# Nanobody substitutions against a PqqD family protein

The target is a PqqD family protein from Eubacteriales.

Target sequence: MKYKIKEGFVVRTVAAQTVAVPVGKRTTELHGVITLNESGCILWKALEKGMDIEQLTALLVEQYEVEPDQAKKDVENFLESLREQKVLL

Starting nanobody, numbered sequentially along the chain: DVQLVESGGGLVQPGGSLRLSCAASGRTVSSNIMGWFRQAPGKEREFVVAIDEDGNSFDAVSLEGRFTISRDNAKNTVYLQINSLRPEDTAVYYCASLQPGSGPKFGMTVWRYYWGQGTLVTVSS

Modelled complex:
Amino acid sequence: MKYKIKEGFVVRTVAAQTVAVPVGKRTTELHGVITLNESGCILWKALEKGMDIEQLTALLVEQYEVEPDQAKKDVENFLESLREQKVLL
Amino acid sequence: DVQLVESGGGLVQPGGSLRLSCAASGRTVSSNIMGWFRQAPGKEREFVVAIDEDGNSFDAVSLEGRFTISRDNAKNTVYLQINSLRPEDTAVYYCASLQPGSGPKFGMTVWRYYWGQGTLVTVSS
């Protein structure tokens, strides 16, 4: 199953901090902003294109010396956090 | 629960100045990121200026430093000083409190706005 971020977010990097800001209709669903660290930024950009859990896990394993099982747990946590904020399609 | 009440709006001539107030209750302004947004008729709400817990402030580049946020912790109040007012500054101005969410989150922090009801600023001759 592929996951994808909804349209209507503006992403900016300010002082080494990446911020995803809802605009338009998204402001009625996310009443705030999301800040992303480096790992979060990698996953967010991948999700703008749409990816499944295995693809996202591979991105983390490729970029970091992390065990695949831990990377999968991190991806699942990230996706659940986005789902809670109504960010995913 | 935080409650934010804006005041100080009104009719102002171009070139004038105005100070808006935001009285907070339920939570302290010193322990939150505080900010101001505005919404002109027919436009989307836009960021104006914010102040963090350490007193550092940042504004929208397009506003040319005409908007200054300050905080009075003893009164639990945040202010917006608007200088050199222009007709395009006409808008409803909203005070906002930005608070971090809870729970473990990989790769992100979720921040939530709490909004006041707004105060209208009209700039005209």

All structures and outcomes here are computed predictions, untested by experiment.

## 1. F106Y, M108S, R112F

If F106Y, M108S and R112F enter CDR3, the predicted verdict is much weaker binding. In the baseline, F106 fills a pocket formed by target S39, L43, L60, D74, N77 and F78. M108 rests against target I34, F78, S81 and L82, and R112 hydrogen-bonds to target Q85. The variant has no reliable pose. Serine probably sacrifices hydrophobic packing, but the three effects cannot be separated.

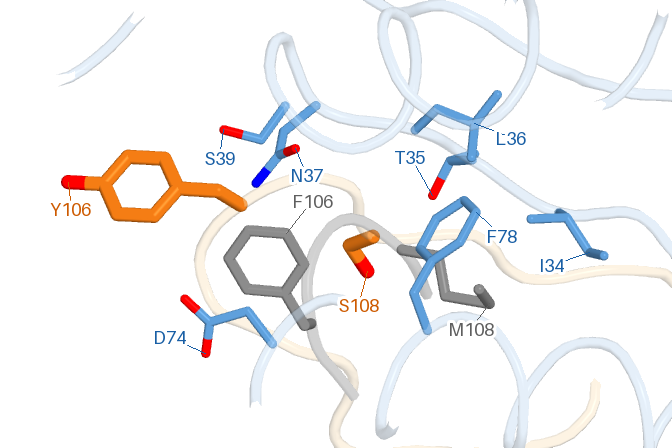
F106Y and M108S overlaid on the baseline pose near target I34, S39 and F78, with old side chains gray, new ones orange and target residues blue. Each close-up shows one of several predicted models, with close polar atoms joined by dashes; the description keeps to bonds found in a majority of the models.

## 2. D52T, L98Y

Following D52T and L98Y, the complex shows essentially unchanged predicted binding, so neither is kept. In CDR2, T52 grazes target Q17, where aspartate had no stable contact. In CDR3, the larger Y98 sits more firmly against target V33, but binder Y113 loses that contact, possibly cancelling the gain.

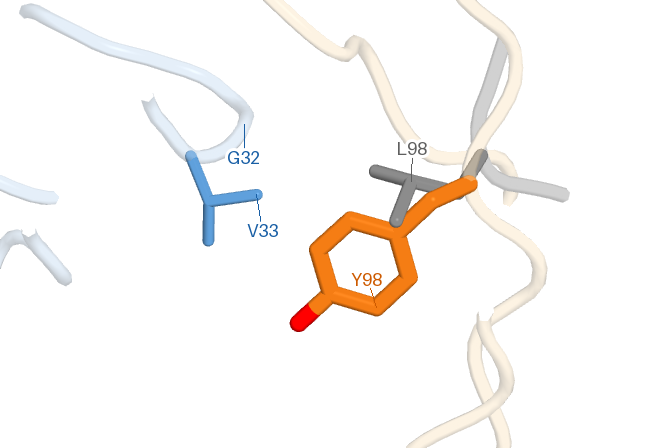
L98Y with target G32 and V33.

## 3. F106L, R112T

The F106L and R112T substitutions severely compromise predicted affinity. No dependable pose emerges. Leucine may fill the pocket less completely than a flat aromatic ring, and threonine probably cannot reach target Q85.

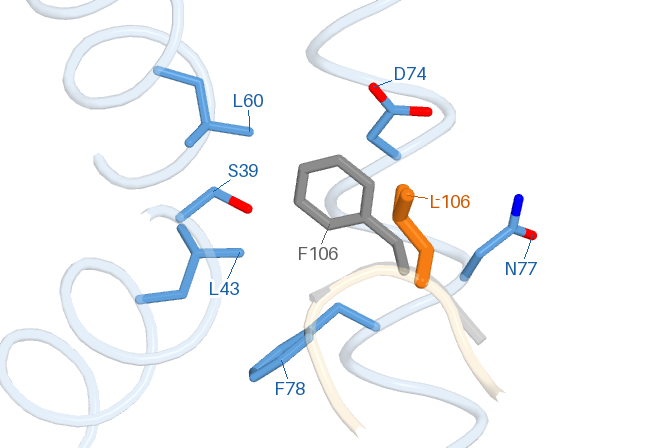
F106L with target L43, L60 and F78.

## 4. K105F, V110I

The predicted affinity conferred by K105F and V110I roughly equals the baseline's, and neither is adopted. In CDR3, F105 still lies against target S81 but forfeits lysine's salt bridge to target E84, suggesting that this bridge is dispensable. I110, like valine, leans on target Q85.

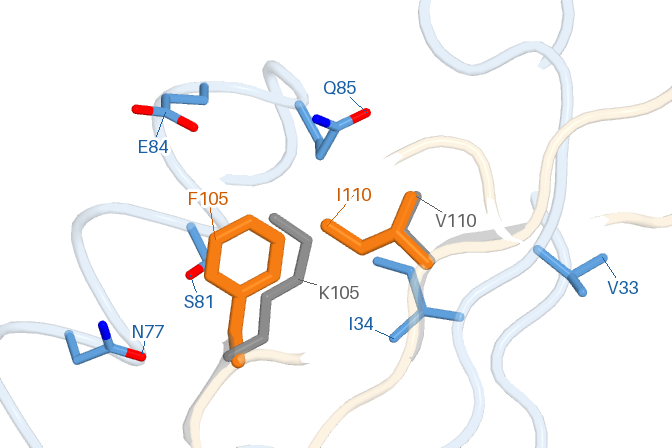
K105F and V110I with target S81, E84 and Q85.

## 5. G107R, R112H

With G107R and R112H, predicted affinity sinks below the baseline. The original G107 in CDR3 shares a backbone hydrogen bond with target N37. Arginine's charge may be awkward beside the pocket, or the loss of R112 may matter. The pose is too uncertain to tell.

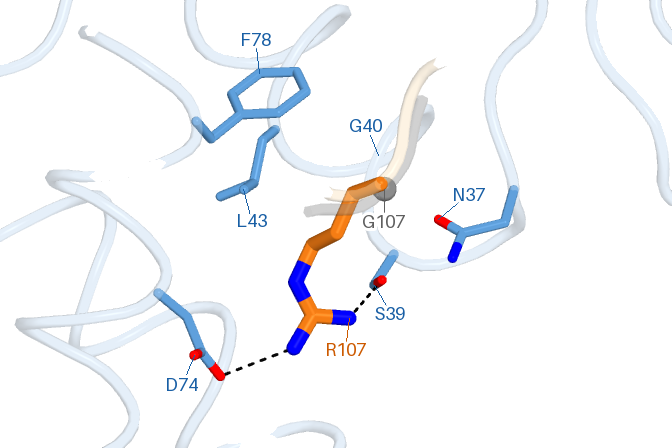
G107R with target N37, S39 and G40.

## 6. F106L, R112N

The model says F106L with R112N greatly weakens the interface, and again no pose is trustworthy. A different polar residue at 112 does not rescue L106. The missing ring is a plausible cause, although both leucine variants also remove R112.

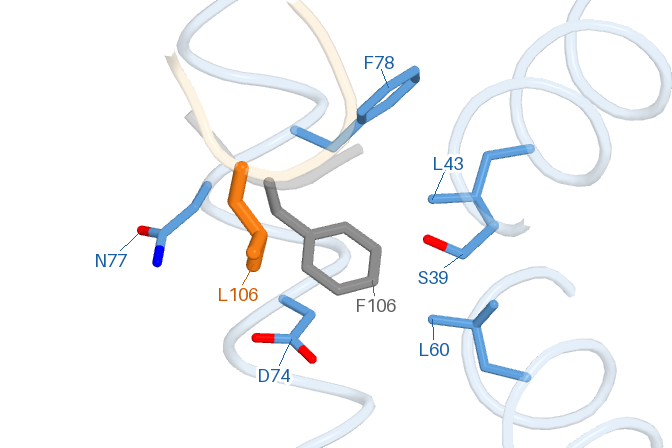
F106L with target S39, D74 and F78.

## 7. K105T, F106M, G107T

If K105T, F106M and G107T are introduced, binding is expected to suffer heavily. The complex cannot be placed reliably, even with R112 retained. Flexible methionine may be a poor stand-in for the ring, while branched threonine may restrict the backbone at 107.

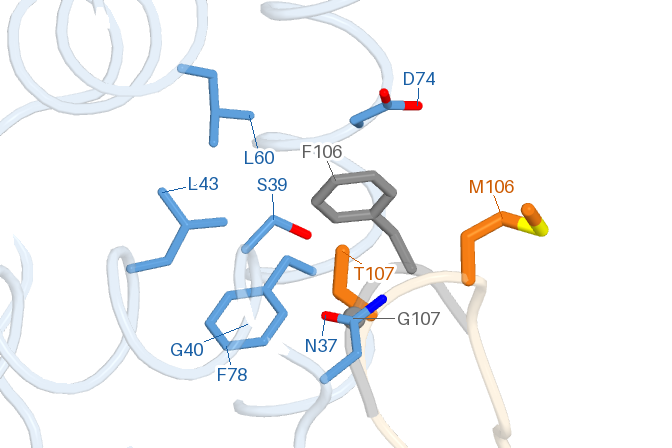
F106M and G107T with target N37, L43 and F78.

## 8. P104G, F106P

Following P104G and F106P, the complex shows greatly impaired predicted binding. In the baseline, both CDR3 residues hydrogen-bond to target N77 through their backbones. The variant yields no credible pose. Proline at 106 lacks both the aromatic ring and a backbone NH, and glycine at 104 may loosen the loop.

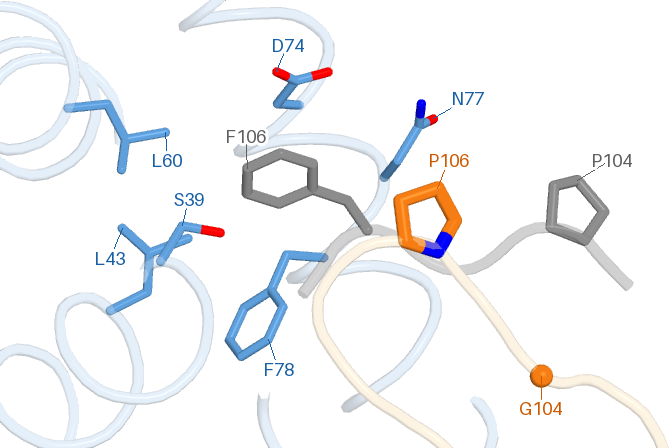
P104G and F106P with target D74, N77 and F78.

## 9. L98Y, V110I, Y113D

The L98Y, V110I and Y113D substitutions sharply boost predicted affinity, making this the new baseline. Y98 now covers target G32 and V33, while I110 stays against target Q85. D113 keeps its backbone bond to target H31, releases target V33 and adds a hydrogen bond to the target G32 backbone. Binder E53, N56 and F58 gain contacts with target Q17, V14 and R12, respectively.

L98Y and V110I each appeared in neutral variants, which points toward Y113D or its pairing with Y98. A smaller residue at 113 may leave room for the new ring.

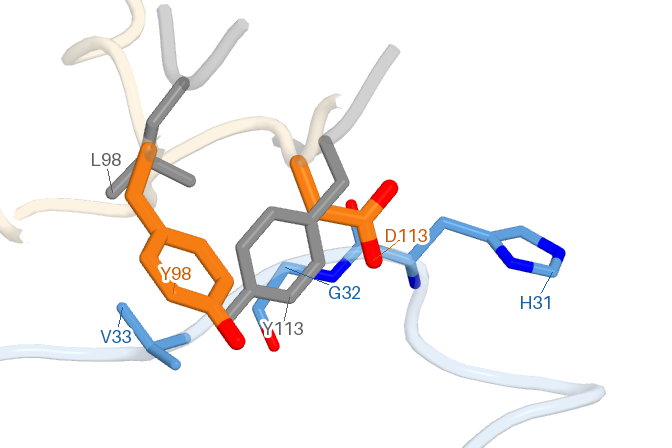
L98Y and Y113D with target H31, G32 and V33.

## 10. N32S, S57A

The predicted affinity conferred by N32S and S57A exceeds the baseline's, and both are carried forward. Position 32 in CDR1 has no stable target contact in either form, and position 57 in CDR2 only brushes target V14. Binder D52 gains a hydrogen bond to target Q17. Any benefit seems indirect, as the substituted residues' contacts do not explain it.

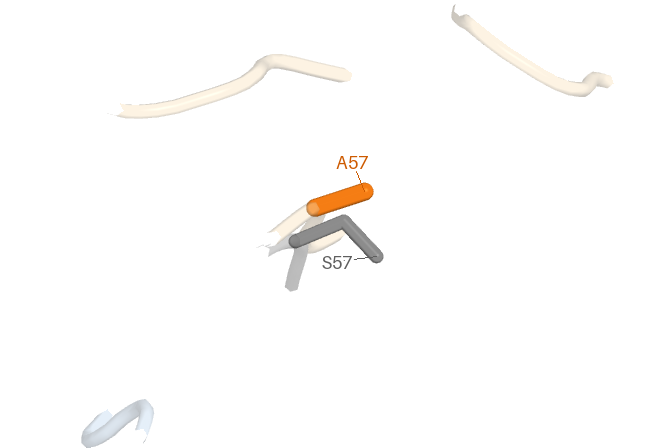
S57A, with no target residue close enough to draw.

## 11. D52T, P104F

With D52T and P104F, predicted affinity rises above the baseline, and both are retained. T52 trades the hydrogen bond to target Q17 for light contact with target V14, Q17 and V19, a partly hydrophobic surface that may suit its methyl group. F104 skims target N77, where proline no longer had a stable contact. Framework E44 settles against target G24. These modest changes do not reveal which substitution helps.

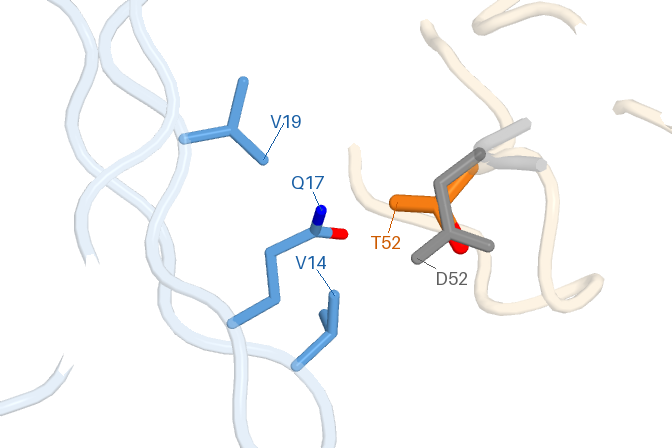
D52T with target V14, Q17 and V19.

## 12. F104L, I110L, W111R

The model says F104L, I110L and W111R weaken the interface, so the baseline stands. In CDR3, R111 keeps the backbone bond to target V33 and the packing on target V33 and T35, but loses tryptophan's hydrogen bond to T35. L110 moves from target Q85 to L30, and L104 meets target S81 and Q85.

Binder K105 loses its salt bridge and packing, and F106 its bond to target N77. The loop appears to shift, at a cost that new contact between binder I33 and target V19 does not repay.

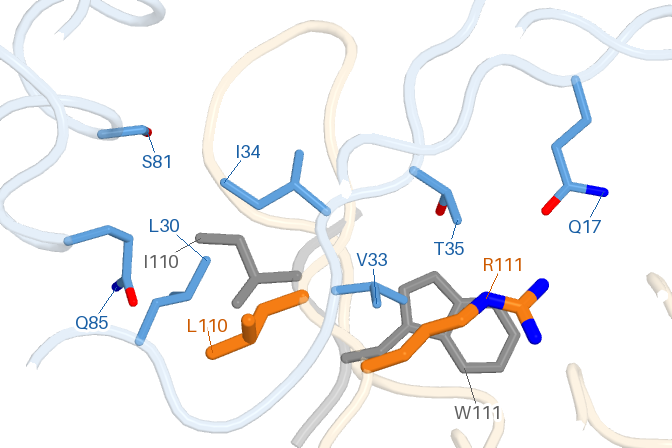
I110L and W111R with target L30, V33 and T35.

## 13. F106Y, G107Y

If F106Y and G107Y are introduced, the predicted verdict is little change, and neither is kept. Y106 leaves the pocket, touching only target N77. Y107 takes its place against target S39, L43, L60, D74 and F78, hydrogen-bonds to D74 and preserves the backbone bond to target N37. Binder K105 loses its contacts. The pocket apparently accepts a ring from either position, so glycine is not obligatory at 107.

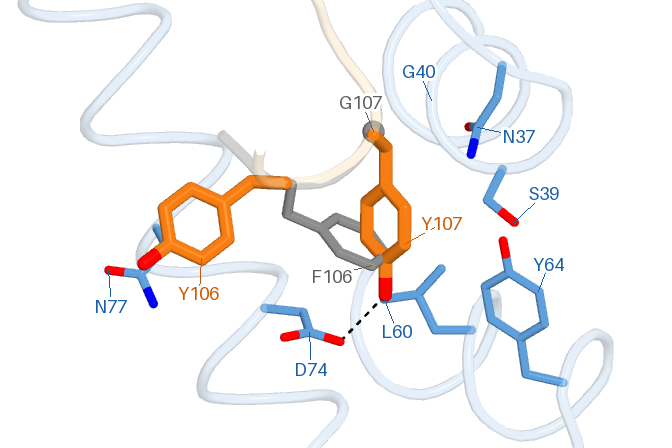
F106Y and G107Y with target N37, L60, D74 and N77.

## 14. F106V, T109E

Following F106V and T109E, the complex shows impaired predicted binding, and both are dropped. Of the pocket residues, V106 reaches only target D74. E109 in CDR3 preserves threonine's backbone bond to target T35, while framework E44 loses target G24. The underfilled pocket is the likelier cause, though glutamate's charge could contribute.

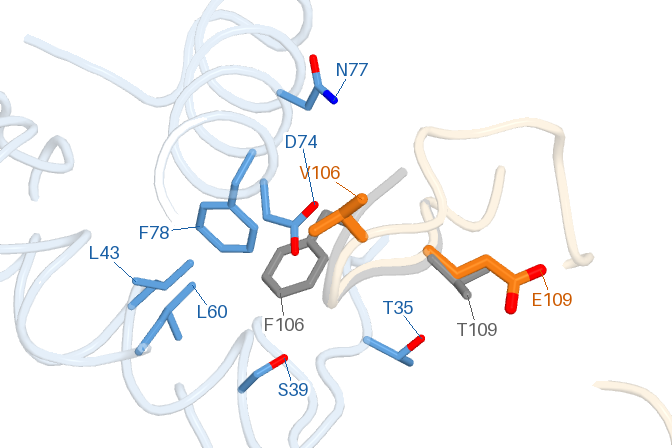
F106V and T109E with target T35, D74 and F78.

## 15. A57Y, G107D

The A57Y and G107D substitutions badly compromise predicted affinity and are discarded. Y57, like alanine, hardly meets target V14. D107 keeps its backbone bond and adds hydrogen bonds to target N37 and S39, but binder F106 loses target S39 and L43. Binder D59 also loses its bond to target R12. A carboxylate beside the pocket may be costly to bury and may unseat the ring.

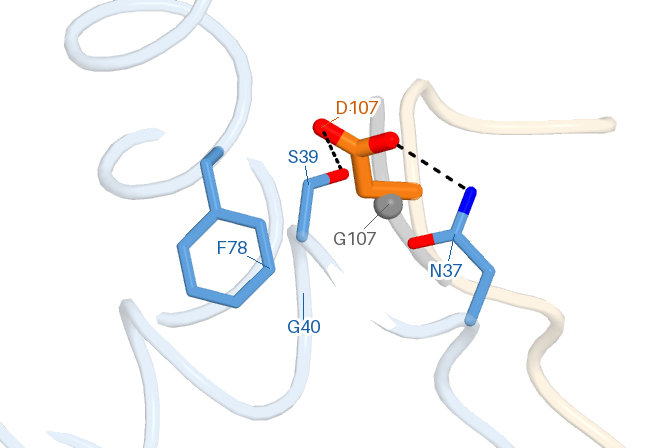
G107D with target N37, S39, G40 and F78.

## 16. Y98L, D113Y

The predicted affinity conferred by Y98L and D113Y trails the baseline's by a wide margin. L98 gives up target G32. Y113 returns to target V33 and keeps both hydrogen bonds, so the bond to G32 cannot by itself explain aspartate's apparent value. Framework F37 and F47 lose target V21 and V10, respectively. This double reversion leaves I110 in place, supporting Y98 with D113 as the useful combination, perhaps because it seats the framework better.

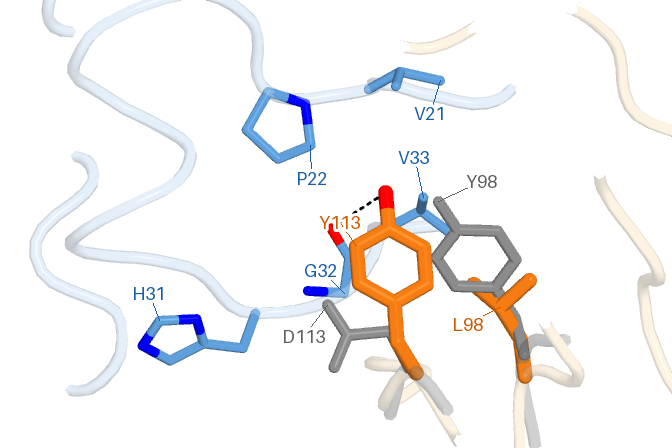
Y98L and D113Y with target V21, H31, G32 and V33.

## The resulting design

Variant 11 is the best overall, with a confidently modelled interface and much stronger predicted binding than the start. It carries N32S, D52T, S57A, L98Y, P104F, V110I and Y113D.

Final sequence: DVQLVESGGGLVQPGGSLRLSCAASGRTVSSSIMGWFRQAPGKEREFVVAITEDGNAFDAVSLEGRFTISRDNAKNTVYLQINSLRPEDTAVYYCASYQPGSGFKFGMTIWRDYWGQGTLVTVSS

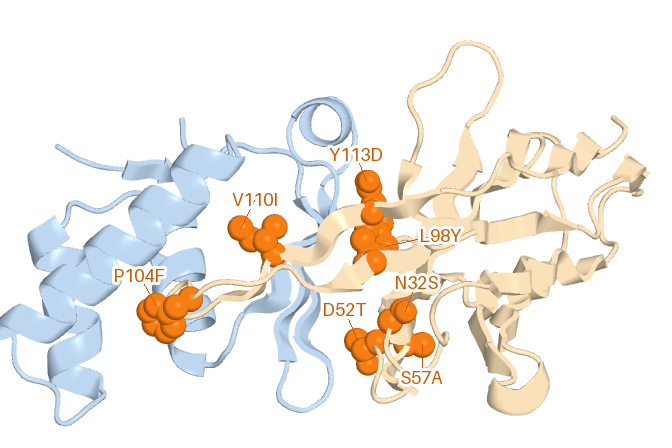
The final complex, with the target pale blue, the binder pale orange and side chains that differ from the start as orange spheres.

## What this target wants

The predictions favor an aromatic ring in the pocket between the target's helices, supplied by F106 or comparably by Y107 alongside Y106. Beside it, hydrophobic M108 covers target I34, F78 and L82. Binder positions 107, 109, 111 and 113 pair their backbones with target N37, T35, V33 and H31, with tryptophan at 111 adding a further hydrogen bond.

They also favor aromatic Y98 together with small, polar D113 near target G32. Binder F37, F47 and F58 provide rings against the target strands carrying V10, V14, V19 and V21. K105's salt bridge seems expendable, and position 110 takes valine or isoleucine.

The models argue against nonaromatic residues at 106, and against arginine, threonine or aspartate at 107. Serine at 108, arginine at 111 and replacements at 112 also merit caution. All of these appear only alongside other substitutions, so their individual costs remain inferred.